Scientist: The target is a DUF2247 family protein from Listeria, possibly just one domain of it.

Target: MFRLLDLVAESGENDLKSYYRWRWVLVNDLLNSIMDKGYVDALLEISEFWLDLKSPVDMPFQFQGVENQLTPQEFYTEEYLSKVVLSHKNWLAAEKERVR

Starting antibody Fv: VH: QVQLQQPGAELVKPGASVKVSCKASGYTSTKYHIYWVKQRPGQGLEWIGRIYYEDGATNYNQKFKGKATLTVDKSSSTAYMQLSSLTSEDSAVYYCAITGGPSQWGMHYWGQGTSVTVSS VL: DIVMTQSQKFMSTSVGDRVSVTCKASQNVLMFVAWYQQKPGQSPKALIYSASNRASGVPDRFTGSGSGTDFTLTISNVQSEDLAEYFCQQLWSEPETFGAGTKLELK

Modelled complex:
């Protein structure tokens, strides 16, 4: 929910490194939280996560029907979830170096 | 405020073509679809097709392939639907519509509709 | 094409009643369904998106429920201004088909 944004905004810290460390942890937790969900619920949760974070330009995600031209039927599949999870794992690896 | 403006009425002859406009305002992005829907008097709603505003990519209900052609003019923020080889079956109200945003499955914004009347 | 069936063309009701409009999809559409209200001479107005979410400005007496193939729009405490035609739509696949409509009448 918007609590993620409120937590970052109300930290009282202007440290960009702290913000990116929090974001890294939150995305890592997201990937763990979806592991036991069906692919529709998982993709919906990922979508909601990035909407709550105000869709930053560097997110490893495209919303259904935005720049991908997929219908929900084509987007909400096991195969597409696998691609999205891989993209997030690669993103986490790269982002970890940024927040060291 | 998102608004979709359509002309109110078009009177056309059988066999002719008509081009119905849909002008979008209140948007700051080009990354959205414009949907077109037909409604004959006393009838339900029929999905005609959609066009992606940014690149003009289309998909049509098979029923309307060859009848409807969707285009966009980015310079004027206007989408068009051209109906060809008009018959009395094409007399209807035609709406343009868009969704409310990512992950919102429903047509939140509708034009006022254009009444197309095909008469000799 | 996915067929959306609204089995009742007309429903009679009274102010204050609770009424349920149903819609059945010919195949699983998950929660990708919307509901619209249309009054004579007007454009459709979005009531419910994603099966159960009220659109902005829609009174609390309108609720959407269901998933899969069976969907319901419930109007509690019906008001005279709720006398209109109600359509469901699936947005799971293209063409994004509509139900034939259910007209709510007073009496």
């Amino acid at each position: 929910m918007f609590r993620l944004l409120d937590l970052v905004a109300e930290s009282g810290e202007n440290d960009l490194k702290s913000y990116y460390r929090w974001r890294w942890v939150l995305v890592n937790d997201l990937l763990n939280s979806i592991m036991d969900k069906g692919y529709v619920d998982a993709l919906l949760e990922i979508s909601e996560f990035w909407l709550d974070l105000k869709s930053p330009v560097d997110m490893p995600f495209q919303f259904q029907g935005v720049e991908n031209q997929l219908t929900p039927q084509e987007f909400y599949t096991e195969e597409y979830l696998s691609k999205v999870v891989l993209s997030h794992k690669n993103w986490l690896a790269a982002e970890k170096e940024r927040v060291r | 405020q998102v608004q979709l403006q359509q002309p109110g009425a078009e009177l056309v002859k059988p066999g002719a073509s008509v081009k119905v406009s849909c002008k979008a305002s209140g948007y700051t992005s080009t990354k959205y679809h414009i949907y077109w829907v037909k409604q004959r008097p006393g009838q339900g709603l029929e999905w005609i097709g959609r066009i992606y505003y940014e690149d003009g990519a289309t998909n049509y209900n098979q029923k309307f392939k060859g009848k409807a052609t969707l285009t966009v003019d980015k310079s004027s923020s206007t989408a068009y639907m051209q109906l060809s080889s008009l018959t009395s079956e094409d007399s209807a109200v035609y709406y343009c519509a868009i969704t409310g945003g990512p992950s919102q499955w429903g047509m939140h914004y509708w034009g006022q509709g254009t009444s197309v009347t095909v008469s000799s | 094409d996915i067929v959306m069936t609204q089995s009742q063309k007309f429903m009679s009701t009274s102010v204050g009643d609770r009424v349920s409009v149903t819609c059945k999809a010919s195949q699983n559409v998950l929660m990708f369904v919307a509901w619209y209200q249309q009054k004579p001479g007007q454009s459709p107005k979005a009531l419910i998106y994603s099966a159960s979410n009220r659109a902005s400005g829609v009174p609390d007496r309108f609720t959407g429920s269901g998933s899969g193939t069976d969907f319901t729009l419930t109007i509690s405490n019906v008001q005279s201004e709720d006398l209109a035609e109600y359509f469901c739509q699936q947005l799971w696949s293209e063409p994004e088909t509509f139900g034939a409509g259910t007209k709510l009448e007073l009496k």

Where is the site?

Colleague: It spans helical residues between Y39 and L51, the loop around F63 to T71, and P72, Q73 and Y76 beyond. Binder residues carry VH or VL, numbered sequentially along each chain; the rest are the target's. All structures and binding effects here come from prediction, not laboratory measurement.

Scientist: VH Y52 in CDR-H2 hydrogen-bonds to E67's backbone and lies against Q69. VL W92 in CDR-L3 covers P72, Q73 and Y76, with a backbone bond to Q73. Would VH Y52N/VL W92M change predicted binding?

Colleague: Yes, it is far weaker, with no reliable pose. Losing two aromatic surfaces may be too much, though their effects can't be separated.

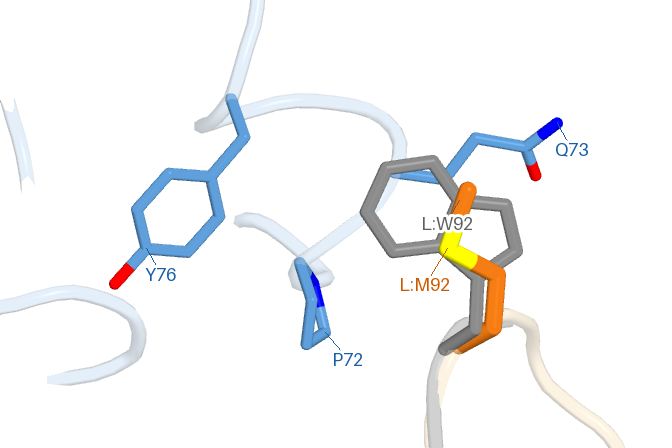
VL W92M overlaid on the earlier pose by P72, Q73 and Y76, with the old side chain gray, the new orange and target residues blue. Throughout, dashed lines are the polar contacts of just the one model drawn; the text follows the consensus of the predictions, so the two can differ.

Scientist: VH Y53 in CDR-H2 makes no steady contact. What would you expect from VH Y53L?

Colleague: Probably nothing. Leucine doesn't engage the target either, so the starting design remains the baseline.

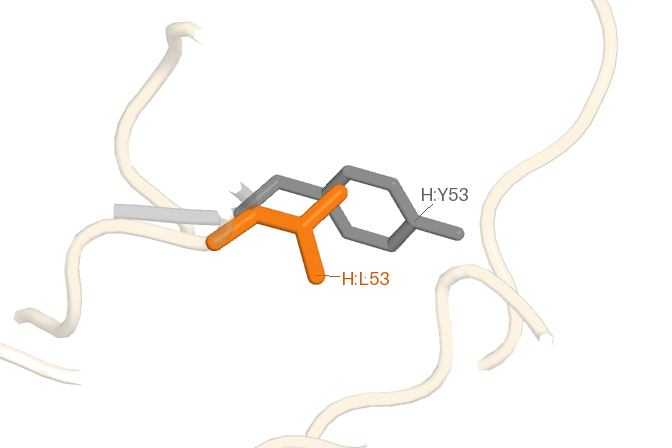
VH Y53L, with no target residue near enough to draw.

Scientist: VL L30 in CDR-L1 rests on V40. Does computed binding rise after VL L30E?

Colleague: Yes, it rises, making this the baseline. Glutamate still rests on V40, so the contacts don't explain the gain.

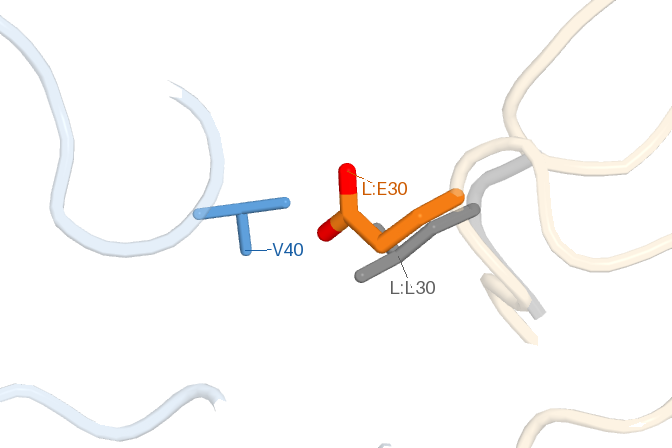
VL L30E beside V40.

Scientist: VH H33 in CDR-H1 bonds to G65's backbone and Q69, VH A57 in CDR-H2 touches Q69, and VL E30 touches V40. VH W105 in CDR-H3 meets L44 and Y76 and bonds to Q64. Is VH H33F/A57K/W105P with VL E30L expected to increase affinity?

Colleague: No, a large decrease is expected, and the pose is uncertain. Phenylalanine can't make histidine's hydrogen bonds and proline constrains the loop, but no single swap can be blamed.

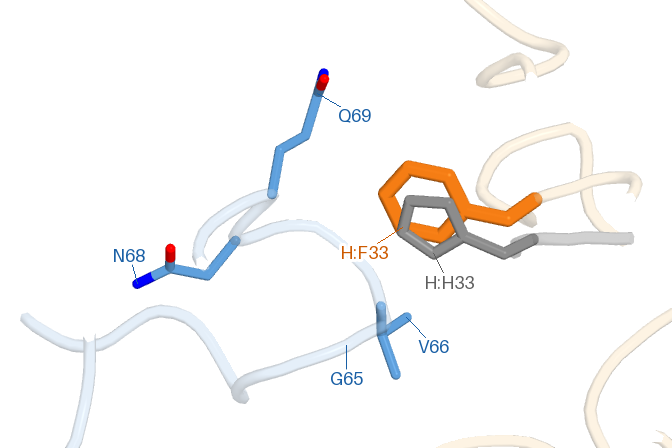
VH H33F near G65, V66, N68 and Q69.

Scientist: VH S103 in CDR-H3 grazes S47 and L51, and VL L91 in CDR-L3 grazes P72. Both interface tryptophans keep their starting contacts. True or false: VH S103T/W105L with VL L91V/W92F would beat the baseline in prediction.

Colleague: True, and all four carry forward. VH T103 packs against L44 and E48 and hydrogen-bonds to E48, while VH L105 sits on P72. VL F92 keeps P72 and Q73 but loses Y76, and VL V91 still only grazes P72. VL E30 also gains a bond to Y39. Smaller side chains may let the loops settle against the helix, though the credit is shared.

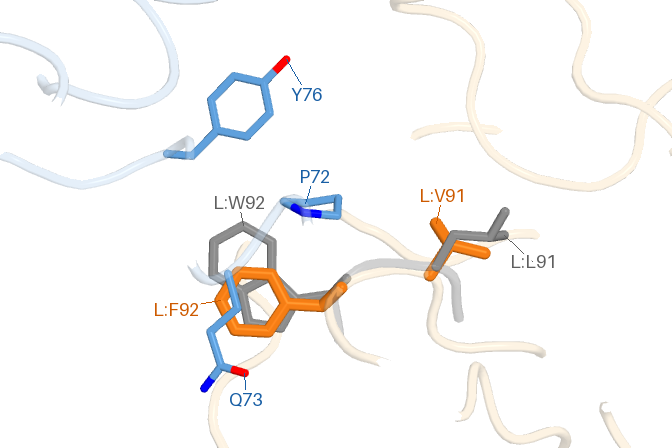
VL W92F and VL L91V near P72, Q73 and Y76.

Scientist: VH R50 in CDR-H2 hydrogen-bonds to Q69. Would VH R50Q bind any differently in the model?

Colleague: Yes, more weakly. The bond disappears, and VL F32 in CDR-L1 loses P72. Glutamine probably lacks the reach.

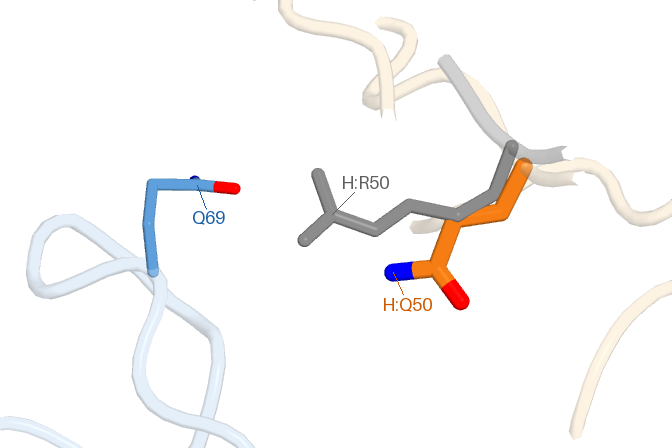
VH R50Q beside Q69.

Scientist: VH K31 in CDR-H1 touches V66 and forms a salt bridge with E67. VH R50 holds Q69, VH Y52 now only brushes that loop, and VH L105 touches P72. What should VH K31V/R50L/Y52F/L105I do to predicted binding?

Colleague: Probably weaken it greatly. The antibody takes a different pose, against K83, V85, L86 and K89. Removing three polar groups plausibly costs it the original loop.

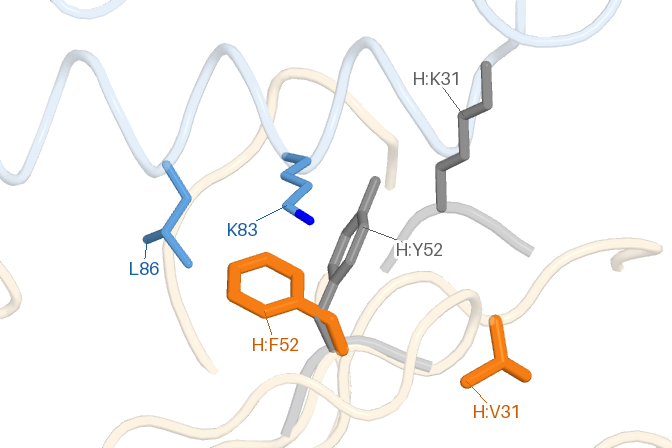
VH Y52F and VH K31V near K83 and L86, with the old binder overlaid on the new pose.

Scientist: VH Q104 in CDR-H3 has no steady partner, and VL M31 in CDR-L1 touches V40 and L44. Does computed binding rise after VH Q104H/VL M31I?

Colleague: Yes, and this becomes the baseline. VH H104 has no partner either, VL I31 keeps only V40, and VL E30 now also packs against Y39. Stiffer isoleucine might steady the loop, but neither swap is isolated.

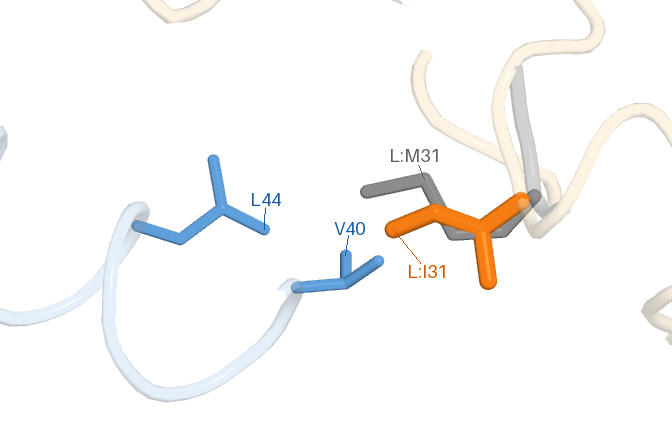
VL M31I near V40 and L44.

Scientist: VH Y53 is free, VH A57 touches Q69, VH L105 touches P72, and VL F92 covers P72 and Q73. Is VH Y53L/A57V/L105P with VL F92W expected to increase affinity?

Colleague: No, a decrease is expected. VL W92 regains Y76 and VH V57 keeps Q69, but VH P105 loses P72 and VL E30 loses its packing on Y39. Those losses may outweigh the added surface.

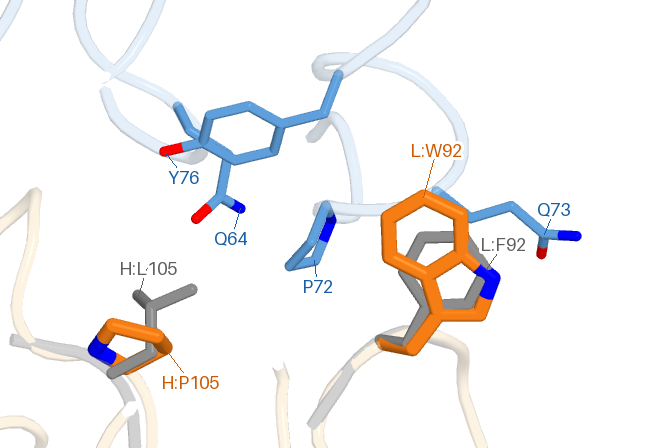
VL F92W and VH L105P near Q64, P72, Q73 and Y76.

Scientist: In this baseline, VH Y52 bonds to E67's backbone and lies against Q69, while VL Q27 in CDR-L1 skims Q73. True or false: VH Y52V/VL Q27G is predicted to outperform it.

Colleague: False, it underperforms. Neither new residue holds a contact, and VH H33 and VH R50 both lose their bonds to Q69. The tyrosine may organize that network, though the glycine could matter too.

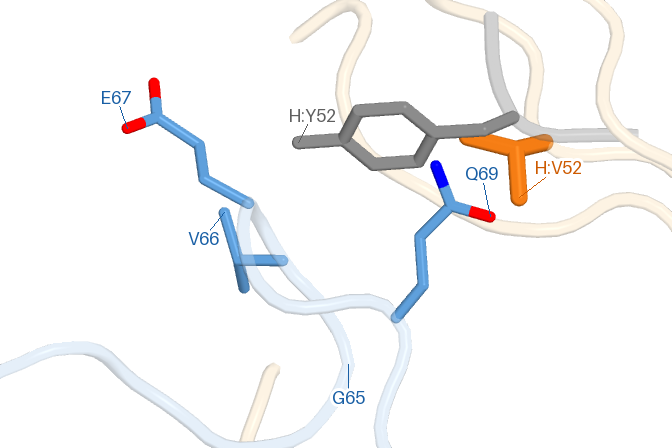
VH Y52V near G65, V66, E67 and Q69.

Scientist: VH L105 lies on P72. Would VH L105D change modelled binding?

Colleague: Yes, it weakens. Aspartate finds no steady partner, and packing on G65 and Y39 is lost elsewhere. A short, charged side chain probably suits proline's nonpolar ring poorly.

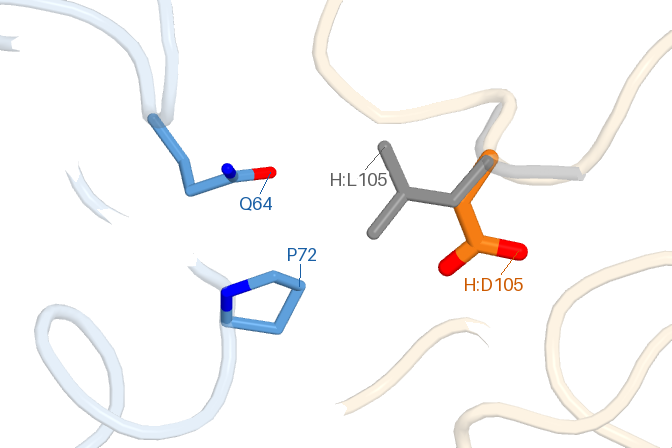
VH L105D near Q64 and P72.

Scientist: VL E30 bonds to Y39 and packs against Y39 and V40, while VL F92 covers P72 and Q73. What do you expect VL E30Q/F92V to do to binding?

Colleague: Probably weaken it sharply. VL Q30 keeps only V40. VL V92 touches both partners but loses the backbone bond to Q73, and VH R50 releases Q69. The charge, the ring or both may help seat the antibody.

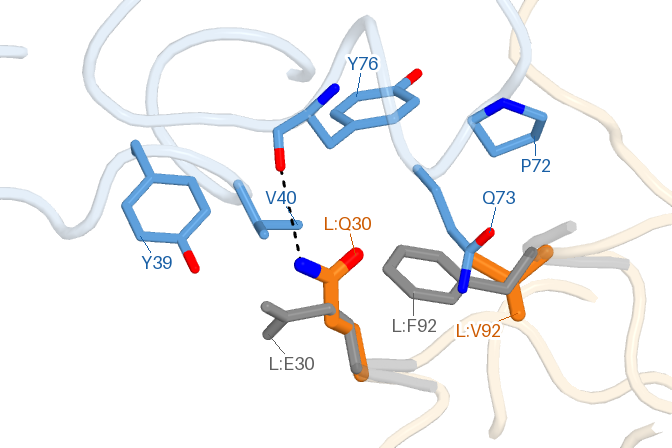
VL F92V and VL E30Q near Y39, V40, P72, Q73 and Y76.

Scientist: VH R50 still bonds to Q69. Does predicted binding rise after VH R50N?

Colleague: No, it falls. As with glutamine, the bond goes and VL F32 leaves P72. Polarity alone seems insufficient without arginine's length or charge.

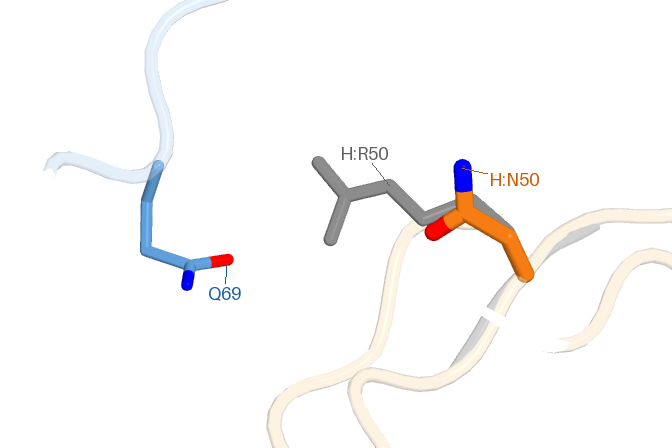
VH R50N beside Q69.

Scientist: Is VH L105W, replacing the leucine on P72, expected to increase affinity?

Colleague: No, a decrease is expected. Tryptophan recovers L44, Y76 and the Q64 bond, but gives up P72, and VL E30 stops packing on Y39. Its bulk may disturb the neighboring fit, so extra contacts needn't help.

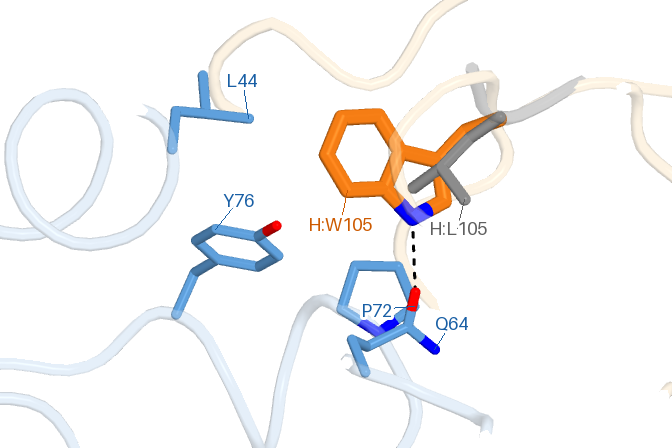
VH L105W near L44, Q64, P72 and Y76.

Scientist: VH A57 touches Q69, VH L105 touches P72, VL E30 holds Y39 and V40, and VL S93 in CDR-L3 touches Q73. True or false: VH A57L/L105R with VL E30S/S93Q would beat the baseline in prediction.

Colleague: False, it falls far behind. VH R105 bonds to Q64 and VL Q93 to Q73, but VH L57 and VL S30 hardly reach the target. The new bonds apparently can't make up for the lost packing and Y39 bond.

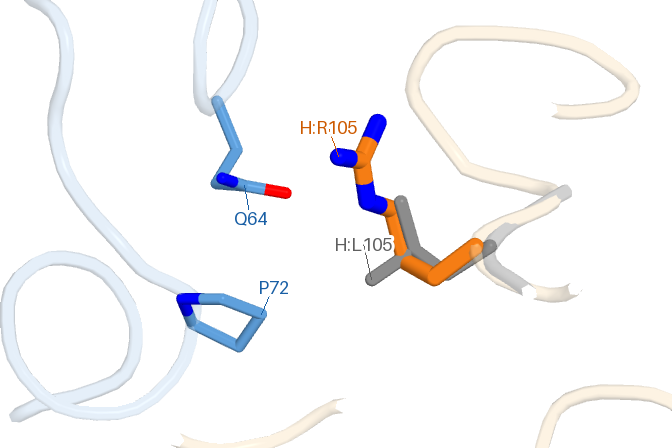
VH L105R near Q64 and P72.

Scientist: VH H33 meets G65 and Q69, VL I31 touches V40, VL V91 grazes P72, and VL F92 covers P72 and Q73. Would VH H33N with VL I31M/V91D/F92L alter computed binding?

Colleague: Yes, it is much weaker, with no dependable pose. Losing two rings and placing a charge near P72 could each contribute.

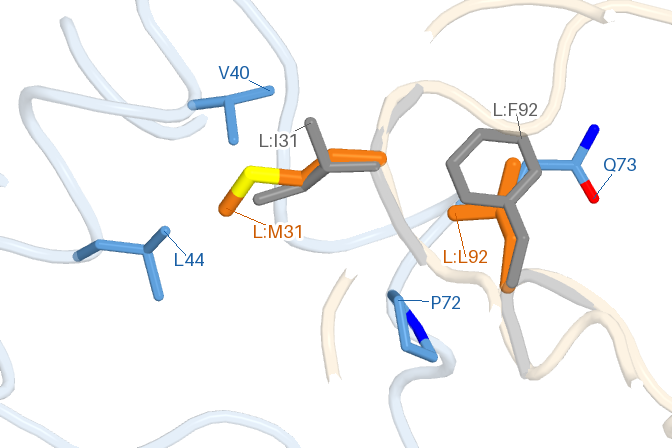
VL F92L and VL I31M overlaid on the earlier pose near V40, L44, P72 and Q73.

Scientist: VL F32 spans V40, P72 and Y76, with VH L105, VL V91 and VL F92 also around P72. What would you expect from VH L105I with VL F32W/V91F/F92Y?

Colleague: Probably far weaker binding, and no pose is convincing. Three enlarged side chains may crowd P72, though that is only an inference.

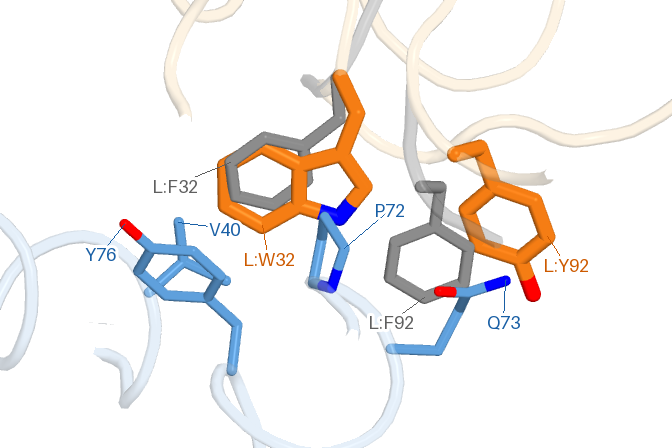
VL F32W and VL F92Y near V40, P72, Q73 and Y76.

Scientist: Which candidate is best overall?

Colleague: The one with VH S103T/Q104H/W105L and VL L30E/M31I/L91V/W92F. Its modelled interface is confident, and its predicted binding is far better than the start's.

Final design: VH: QVQLQQPGAELVKPGASVKVSCKASGYTSTKYHIYWVKQRPGQGLEWIGRIYYEDGATNYNQKFKGKATLTVDKSSSTAYMQLSSLTSEDSAVYYCAITGGPTHLGMHYWGQGTSVTVSS VL: DIVMTQSQKFMSTSVGDRVSVTCKASQNVEIFVAWYQQKPGQSPKALIYSASNRASGVPDRFTGSGSGTDFTLTISNVQSEDLAEYFCQQVFSEPETFGAGTKLELK

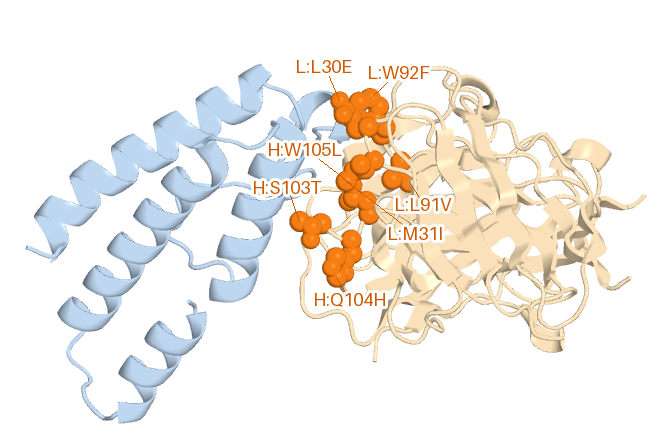
The final complex, target pale blue and binder pale orange, with changed side chains as orange spheres.

Scientist: What does this target want from a binder?

Colleague: The predictions favor polar partners for its loop: VH K31 for E67, and VH H33, long VH R50 and aromatic VH Y52 around Q69. On the helical side, they favor small VH T103 bonding to E48, VH P102 against L51, F63 and V66, acidic VL E30 at Y39, and nonpolar VL I31 on V40. Around P72, they favor moderate hydrophobic bulk from VH L105, VL F32 and VL F92. They argue against shortening Q69's partners, putting charge or tryptophan at VH 105, and enlarging several side chains around P72 at once.